# Mutating a nanobody against a TusA family sulfurtransferase

The target is a TusA family sulfurtransferase from Alphaproteobacteria.

Target sequence: MIENSDQQRALLAHQTLDISHESCPMTFVRTRLALDRLPIGQVLLVLLQGAEPIANVPRASASLGHEIVEMALGSDGITRLWIRKSAPR

Starting nanobody, numbered sequentially along the chain: QVQLQESGGGLVQAGGSLKLSCTASGLTEYVNRLGWFRQIARKKREFVASIGWRWPGTNYLDSVKGRFIISRDDAKNTLYLQMNSLKPEDTAVYYCAARESVLGPYEEEGYDYWGQGTQVTVSS

Structure prediction before any mutation:
Amino acid sequence: MIENSDQQRALLAHQTLDISHESCPMTFVRTRLALDRLPIGQVLLVLLQGAEPIANVPRASASLGHEIVEMALGSDGITRLWIRKSAPR
Amino acid sequence: QVQLQESGGGLVQAGGSLKLSCTASGLTEYVNRLGWFRQIARKKREFVASIGWRWPGTNYLDSVKGRFIISRDDAKNTLYLQMNSLKPEDTAVYYCAARESVLGPYEEEGYDYWGQGTQVTVSS
Repeated sequence: MIENSDQQRALLAHQTLDISHESCPMTFVRTRLALDRLPIGQVLLVLLQGAEPIANVPRASASLGHEIVEMALGSDGITRLWIRKSAPR
Repeated sequence: QVQLQESGGGLVQAGGSLKLSCTASGLTEYVNRLGWFRQIARKKREFVASIGWRWPGTNYLDSVKGRFIISRDDAKNTLYLQMNSLKPEDTAVYYCAARESVLGPYEEEGYDYWGQGTQVTVSS
């Protein structure tokens, strides 16, 4: 099995949340709500803009125990963040 | 301009270890992953490992998983490949590479910038 095929499948998100026009704390609040509702193992794609959400949302999501699958800046200026839902403790 | 330069190759006995380095300069803000590829003889360059630029998630070729460790030092703009438990079939020219797209092919066609390569030879 080619490992890159599995990563590409993970980058096909199950849900997308566009918070690229929002500021903290709503960026974090909305991301957490979306992750809370997402089935374990599924992937949320978050669209981010601005230095504060780009720094805070992935860090906060990882501290809740979710996996950061990938984070990438697109040529459209939007930062894309893929988060896989993990089991809560 | 993006420039990648590998070092650390050489001759090593089977079971031994080597650490490859890749010094990067001129990386644009749109570079999203750095990786290592290897080329045996006249074959297509084979993916070995990659690491995310903005979040350091790693991927490995199955045959090297558990033996090779990709890492980076942002202060030095340097990518590393620690190669342990080396086997004769790991003999190849190793290339450092960088890519801008996350959704493109995982193979060499998805990478935009390449180093010149460093030879690794594993004797039996």

All structures here are computer models, so every binding outcome is predicted rather than measured.

## Trial 1: Gly57 to Asn

The binder's Gly57, in CDR2, has no stable target contact. Does asparagine undermine what the starting design does well?

Prediction: No, it builds on it greatly and becomes the baseline.

The binder shifts, and Asn57 hydrogen-bonds to the backbone of target Val69. Its amide probably anchors the loop to that strand, which glycine has no side chain to reach.

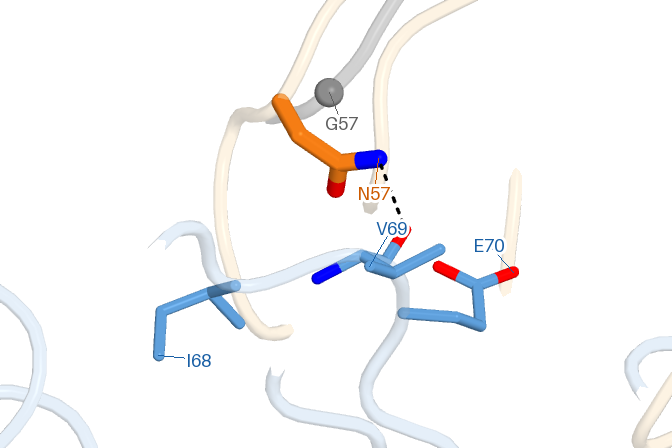
Gly57 to Asn near target Ile68, Val69 and Glu70, with the old residue gray, the new orange and the target blue. These views use one predicted model apiece and draw its polar contacts as dashes; only those that persist from model to model count as bonds in the text.

## Trial 2: Tyr30 to Phe, Asn32 to Leu, Asn57 to Thr

In CDR1, Tyr30 lies against target Leu73, Gly74 and Ser75, while Asn32 touches Ala72 and hydrogen-bonds to Leu73's backbone. Asn57 holds target Val69. With these mutations, should we expect improvement?

Prediction: No, expect a steep decline.

No reliable pose emerges. Replacing both asparagines may remove two backbone anchors at once.

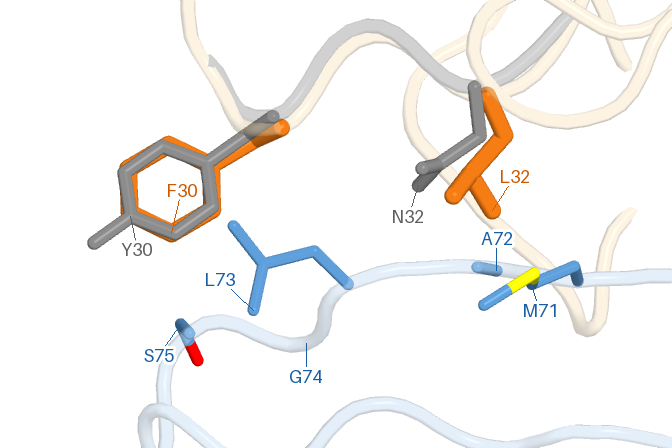
Tyr30 to Phe and Asn32 to Leu, overlaid on the earlier pose near target Ala72 to Ser75.

## Trial 3: Asn32 to Arg, Arg99 to Lys, Tyr106 to Phe

Asn32 contacts target Ala72 and Leu73. In CDR3, Arg99 grazes target Glu70 and Tyr106 has no regular partner. Suppose someone makes these swaps: is that an upgrade?

Prediction: No, a large downgrade.

The model cannot place the binder with confidence. Arginine at 32, the least conservative change, may be too long for asparagine's spot.

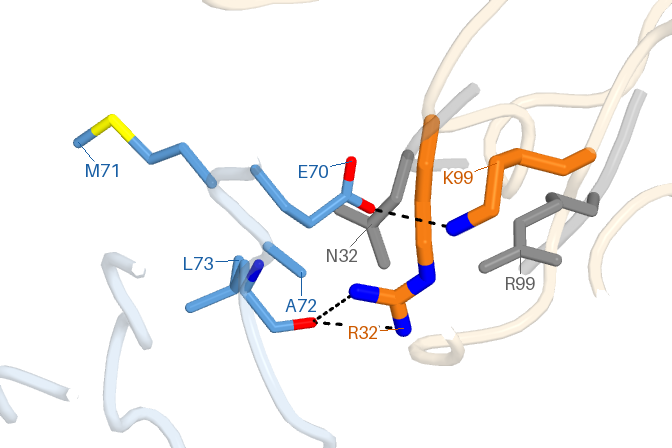
Asn32 to Arg and Arg99 to Lys near target Glu70 to Leu73.

## Trial 4: Asn32 to Asp, Leu103 to Thr, Tyr106 to Gly

Asn32 bonds to target Leu73, CDR3's Leu103 brushes target Arg9, Ala10 and Trp82, and Tyr106 is unengaged. Is this variant worth pursuing?

Prediction: No, it is expected to bind worse.

In a shifted pose, Asp32 loses the backbone bond and pairs with target Arg9, but sits near the negative Glu70. Thr103 and Gly106 make only glancing contacts. Repulsion may outweigh the gains, which include an Arg99 salt bridge to target Glu70.

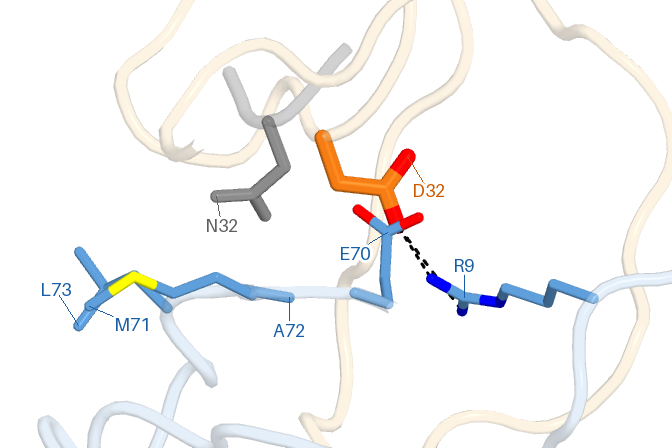
Asn32 to Asp near target Arg9, Glu70 and Leu73.

## Trial 5: Tyr30 to Ile, Asn32 to Glu, Glu107 to Thr

Tyr30 and Asn32 cover the target's Ala72 to Ser75, while CDR3's Glu107 has no lasting contact. Do these mutations strengthen or weaken binding?

Prediction: They weaken it sharply in the model.

The pose is uncertain. Like aspartate, glutamate at 32 cannot donate a side-chain hydrogen bond and might repel target Glu70.

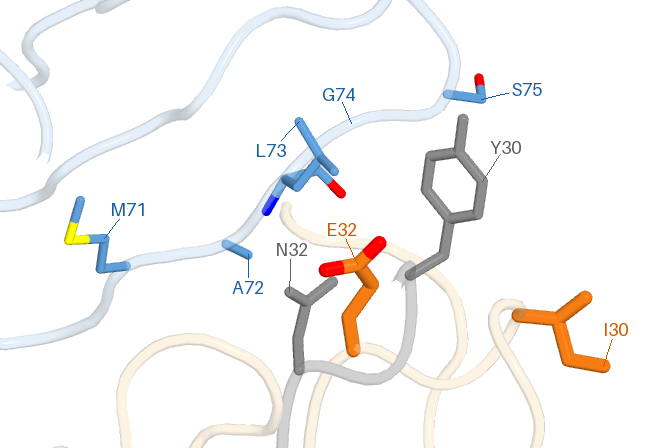
Asn32 to Glu and Tyr30 to Ile near target Met71 to Ser75.

## Trial 6: Trp53 to Arg, Arg54 to Trp, Pro105 to Arg

CDR2's Arg54 rests on target Met71 and Leu73. Neither its neighbor Trp53 nor CDR3's Pro105 has a steady partner. Do these mutations undermine the baseline?

Prediction: No, they build on it, and all three are carried forward.

The binder repositions. Trp54 packs against target Met71, Arg53 stays unengaged, and Arg105 reaches target Ala10, though near the positive Arg84. Asn57 adds a backbone bond to target Ile68, and Arg99 pairs with target Glu70. An aromatic ring plausibly suits methionine, but no single mutation can take the credit.

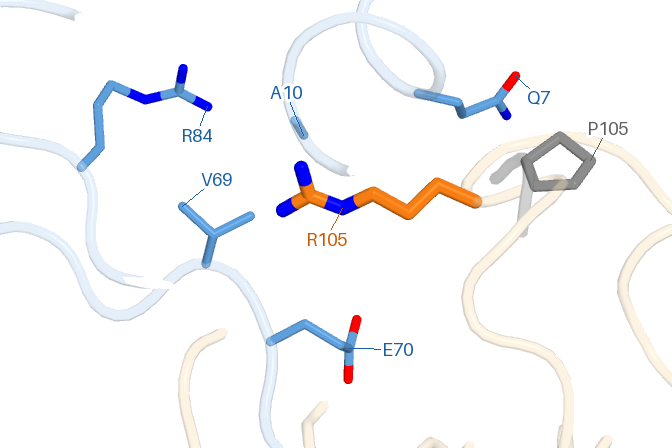
Pro105 to Arg near target Ala10, Glu70 and Arg84, with the old binder overlaid on the new pose.

## Trial 7: Leu103 to Ile, Arg105 to Val, Tyr106 to Asn

Leu103, Arg105 and Tyr106 now touch target Leu11, Ala10 and Gln7, respectively. If we introduce these mutations, should the binder improve?

Prediction: No, expect a decline.

Val105 meets target Val69, but Ile103 only skims the surface, Asn106 loses contact, and Asn57 releases target Ile68. Looser packing against the target's N-terminal segment may be responsible.

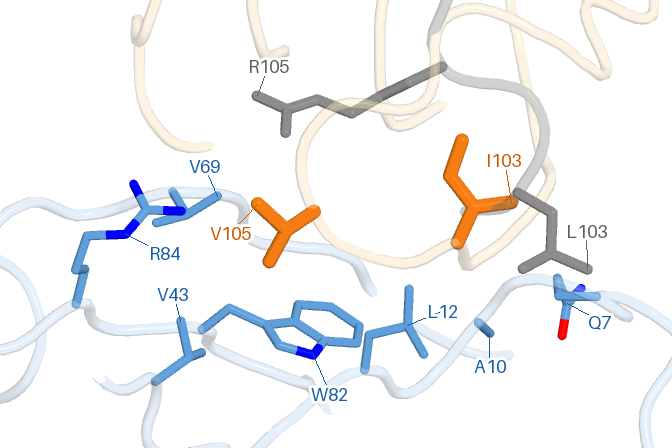
Arg105 to Val and Leu103 to Ile near target Ala10, Val69 and Trp82, with the old binder overlaid on the new pose.

## Trial 8: Tyr30 to Phe, Asn57 to Gly, Arg99 to His

Tyr30 covers target Leu73 to Ser75, Asn57 bonds to target Ile68 and Val69, and Arg99 pairs with target Glu70. Would these swaps be an upgrade?

Prediction: No, a major downgrade.

Phe30 keeps tyrosine's contacts, while Gly57 and His99 lose theirs. Arg105 takes over the salt bridge, so the likeliest cause is undoing the first trial's anchor.

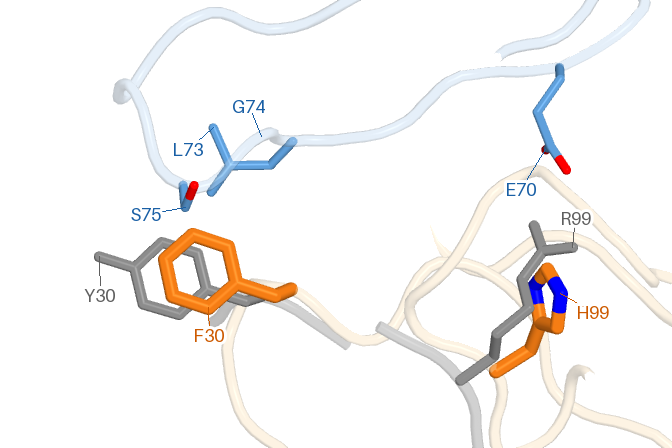
Tyr30 to Phe and Arg99 to His near target Glu70 and Leu73 to Ser75.

## Trial 9: Trp54 to Gln, Trp55 to Val, Arg105 to His

Trp54 touches target Met71, and Arg105 target Ala10. Trp55 spans the target's helical Pro58, Arg59 and Ala62 and strand residues Ile68 and Met71. Does this variant merit pursuing?

Prediction: No, its modeled binding is far worse.

No dependable pose is found. Glutamine and valine probably cannot cover this largely nonpolar patch as two tryptophans do.

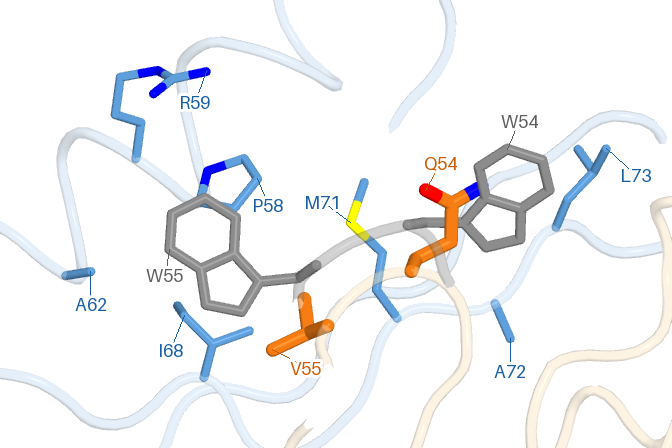
Trp55 to Val and Trp54 to Gln near target Pro58, Ala62, Ile68 and Met71.

## Trial 10: Asn32 to Arg, Gly104 to Leu, Tyr106 to Arg

In this baseline Asn32 touches target Ala72, Tyr106 touches target Gln7, and Gly104 is free. Does this combination strengthen or weaken binding?

Prediction: It is expected to weaken it greatly.

Arg32 forms a salt bridge with target Glu70, but the pose moves, Arg99 loses that partner, and Val102 leaves target Trp82. Leu104 and Arg106 hold nothing. The new bridge seems only to replace an old one while packing suffers.

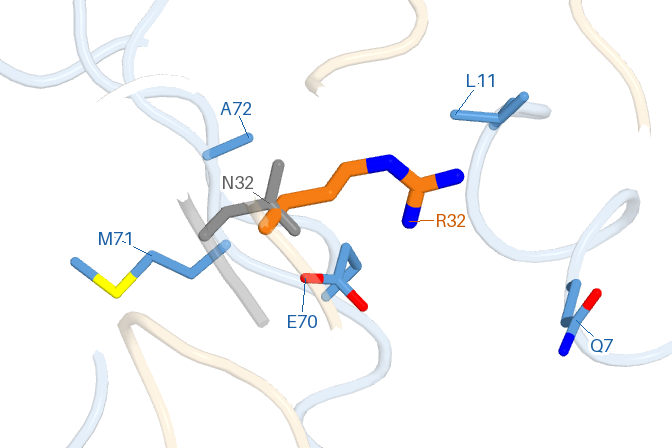
Asn32 to Arg near target Glu70, Met71 and Ala72.

## Trial 11: Val102 to Ser

Val102, in CDR3, sits against target Trp82. Does serine undermine the baseline?

Prediction: Yes, it undermines it.

Ser102 has no stable contact and the binder shifts, with new contacts elsewhere failing to compensate. This lone mutation suggests that the target's aromatic ring favors a nonpolar partner over a small hydroxyl.

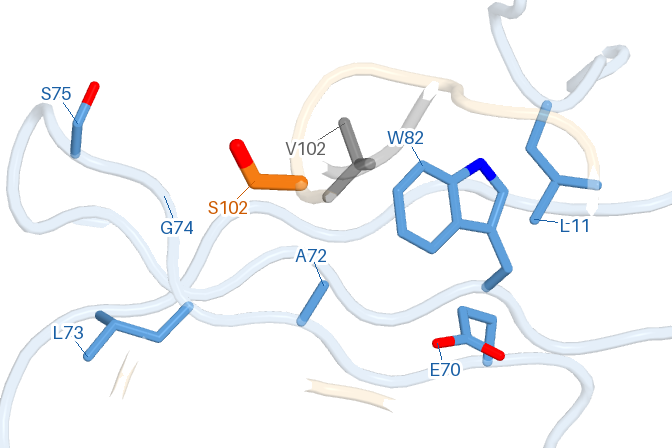
Val102 to Ser near target Leu11, Glu70 and Trp82.

## Trial 12: Arg33 to Tyr, Val102 to Ile, Gly104 to Phe

CDR1's Arg33 forms a salt bridge with target Glu70, Val102 meets target Trp82, and Gly104 is unengaged. Should we expect these mutations to help?

Prediction: No, expect a decline.

Tyr33 lies against target Glu70 and bonds to Met71's backbone. Ile102 retains target Trp82, and Phe104 grazes target Gln7. Losing Arg33's charge may be the cost, even though Arg105 now pairs with that glutamate.

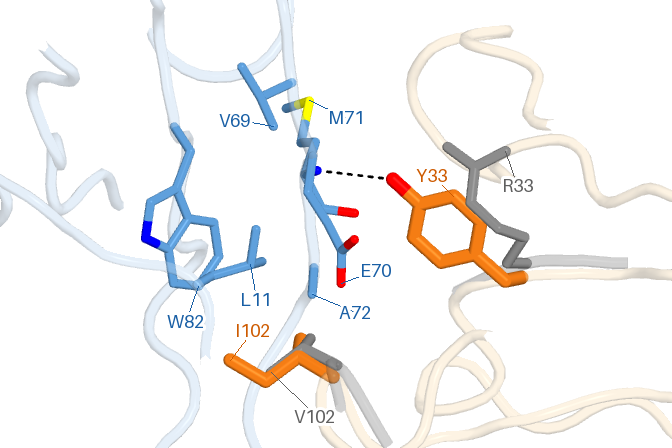
Val102 to Ile and Arg33 to Tyr near target Glu70, Met71 and Trp82.

## Trial 13: Tyr30 to Val, Arg99 to Lys, Gly104 to Lys

Tyr30 covers target Leu73 to Ser75, Arg99 pairs with target Glu70, and Gly104 has no partner. Suppose all three are swapped: is that an upgrade?

Prediction: Yes, an upgrade, and this variant becomes the baseline.

Val30 touches only target Leu73, and neither lysine makes lasting contact, so these residues' own contacts do not explain the gain. It may be indirect. Asn32 regains its bond to target Leu73, while Arg105 leaves the like-charged target Arg84, touches Leu11 and bonds to Val69's backbone.

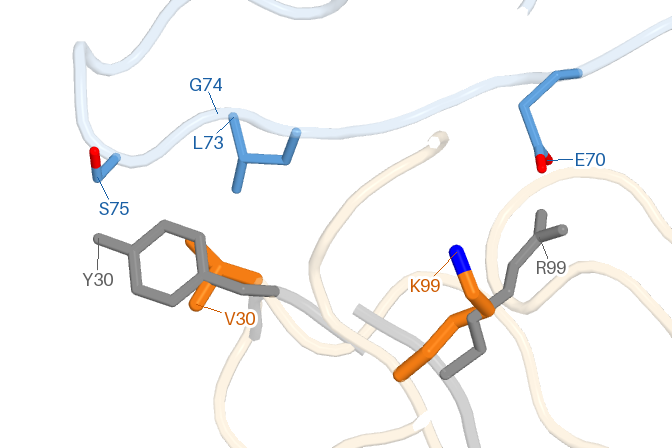
Tyr30 to Val and Arg99 to Lys near target Glu70 and Leu73 to Ser75.

## Trial 14: Val102 to Leu, Arg105 to Tyr, Tyr106 to Leu

Val102 now nestles among target Leu11, Glu70 and Trp82. Arg105 engages target Leu11, Val69 and Glu70, while Tyr106 is free. Is this variant worth taking further?

Prediction: No, computed binding is worse.

The pose changes, taking Leu102 to target Ala72, Gly74 and Arg80. Leu106 reaches target Gln7, but Tyr105 makes only faint contacts. Losing arginine's hydrogen bond and salt bridge probably contributes.

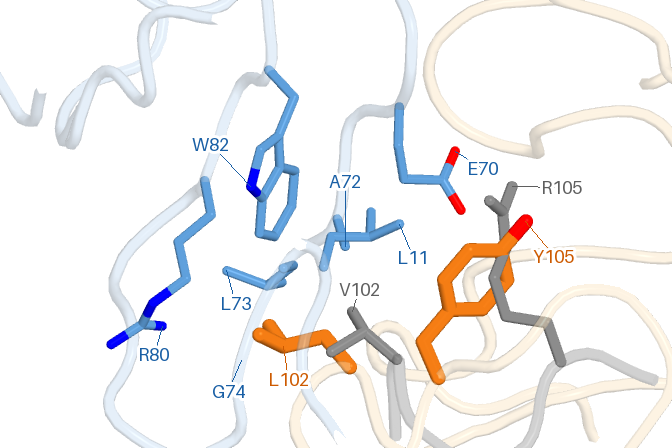
Val102 to Leu and Arg105 to Tyr near target Leu11, Glu70, Arg80 and Trp82.

## Trial 15: Arg33 to Trp, Asn57 to Val, Leu103 to Tyr

Arg33, Asn57 and Leu103 engage target Glu70, Val69 and Ala10, respectively. Do these replacements strengthen or weaken binding?

Prediction: They weaken modeled binding severely.

No trustworthy pose results. Tryptophan lacks the charge and valine the amide, so two polar anchors probably disappear together.

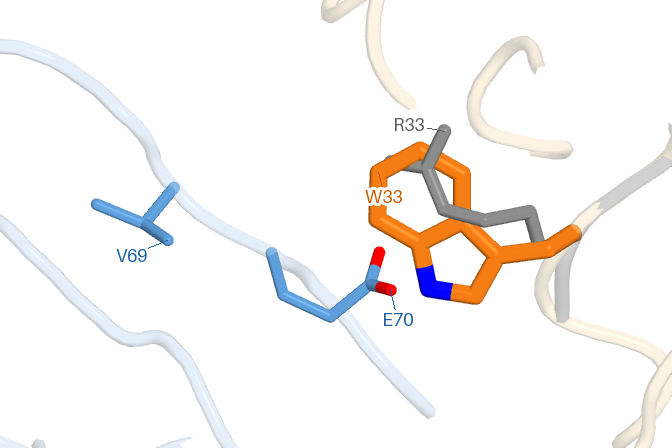
Arg33 to Trp, overlaid on the earlier pose near target Val69 and Glu70.

## Trial 16: Glu29 to Ser, Asn57 to Asp, Tyr106 to Ser

CDR1's Glu29 leans on target Leu73, Asn57 bonds to target Val69, and Tyr106 has no partner. Do these mutations undermine the baseline?

Prediction: Yes, substantially.

The binder's placement becomes uncertain. Aspartate resembles asparagine in shape, but lacks its donor group and may be repelled by target Glu70.

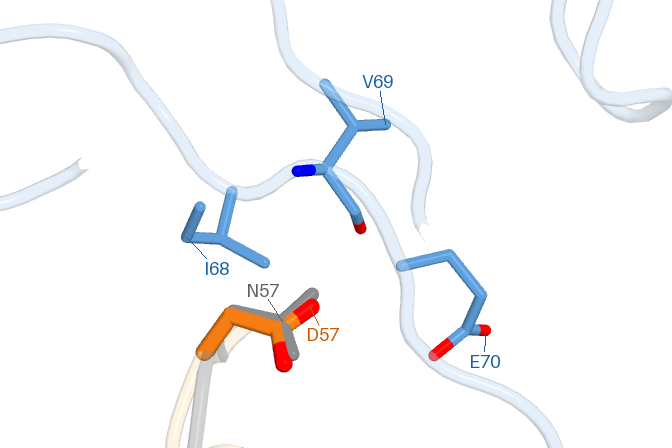
Asn57 to Asp, overlaid on the earlier pose near target Ile68 to Glu70.

## Trial 17: Arg33 to Leu, Asn57 to Leu, Arg105 to Tyr

Both arginines pair with target Glu70, and Asn57 and Arg105 bond to target Val69's backbone. Should these mutations improve the binder?

Prediction: No, expect a large decline.

The model finds no convincing pose, plausibly because the glutamate loses both charged partners and the backbone loses both bonds.

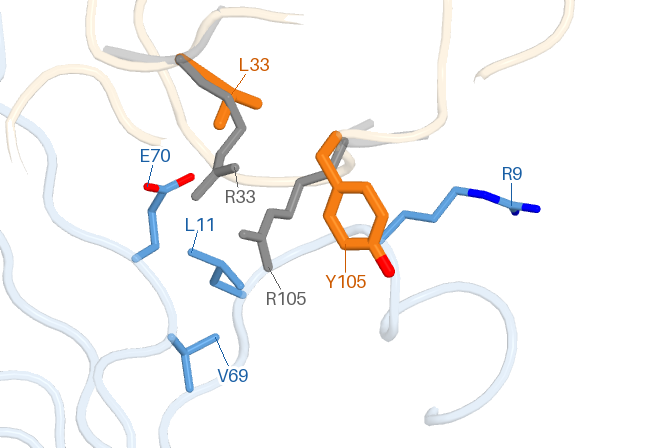
Arg105 to Tyr and Arg33 to Leu, overlaid on the earlier pose near target Leu11, Val69 and Glu70.

## Trial 18: Asn32 to Leu

Asn32 touches target Ala72 and bonds to Leu73's backbone. Would leucine be an upgrade?

Prediction: No, a downgrade.

Leu32 packs against target Glu70 and Ala72, but the hydrogen bond goes and Val30 loses target Leu73. Similar size without the amide appears insufficient.

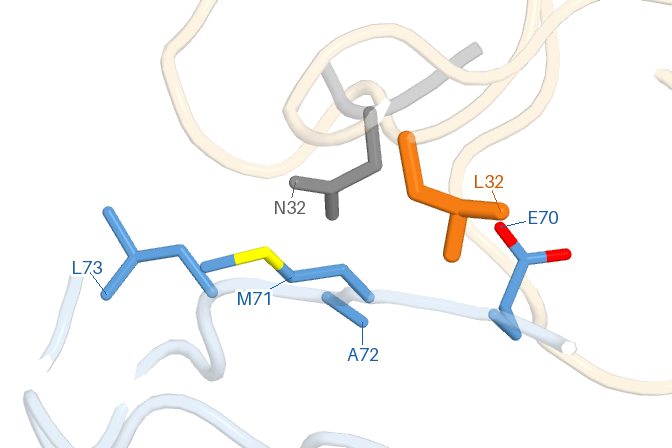
Asn32 to Leu near target Glu70 to Leu73.

## What the predictions favor

The best design comes from trial 13 and combines the mutations of trials 1, 6 and 13. It has a confidently modeled interface and is predicted to bind far better than the start.

Final sequence: QVQLQESGGGLVQAGGSLKLSCTASGLTEVVNRLGWFRQIARKKREFVASIGRWWPNTNYLDSVKGRFIISRDDAKNTLYLQMNSLKPEDTAVYYCAAKESVLKRYEEEGYDYWGQGTQVTVSS

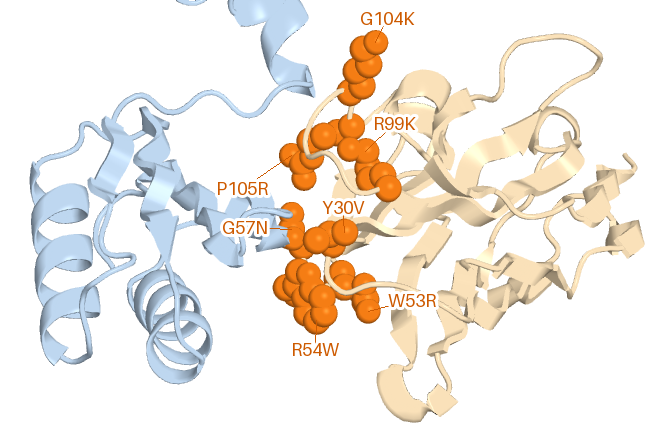
The final complex, target pale blue and binder pale orange, with side chains that differ from the start as orange spheres.

The predictions favor polar anchors along the target strand from Ile68 to Gly74. Binder Asn57 and Asn32 offer amides to the backbones of target Val69 and Leu73, and their value has support from single mutations. Binder Arg33 and Arg105 supply positive charge to target Glu70, though that evidence comes from combined mutations.

Nonpolar packing surrounds these anchors. The models favor large aromatics at binder positions 54 and 55, over target Met71 and the adjoining helix, and a compact hydrophobic residue at 102 against target Trp82. Binder Leu103 covers target Ala10, and valine at 30 suffices beside target Leu73.

The predictions argue against acidic or bulky residues at 32, replacing either anchoring asparagine, removing the charges at 33 and 105, shrinking the tryptophan pair, or putting a small polar residue at 102.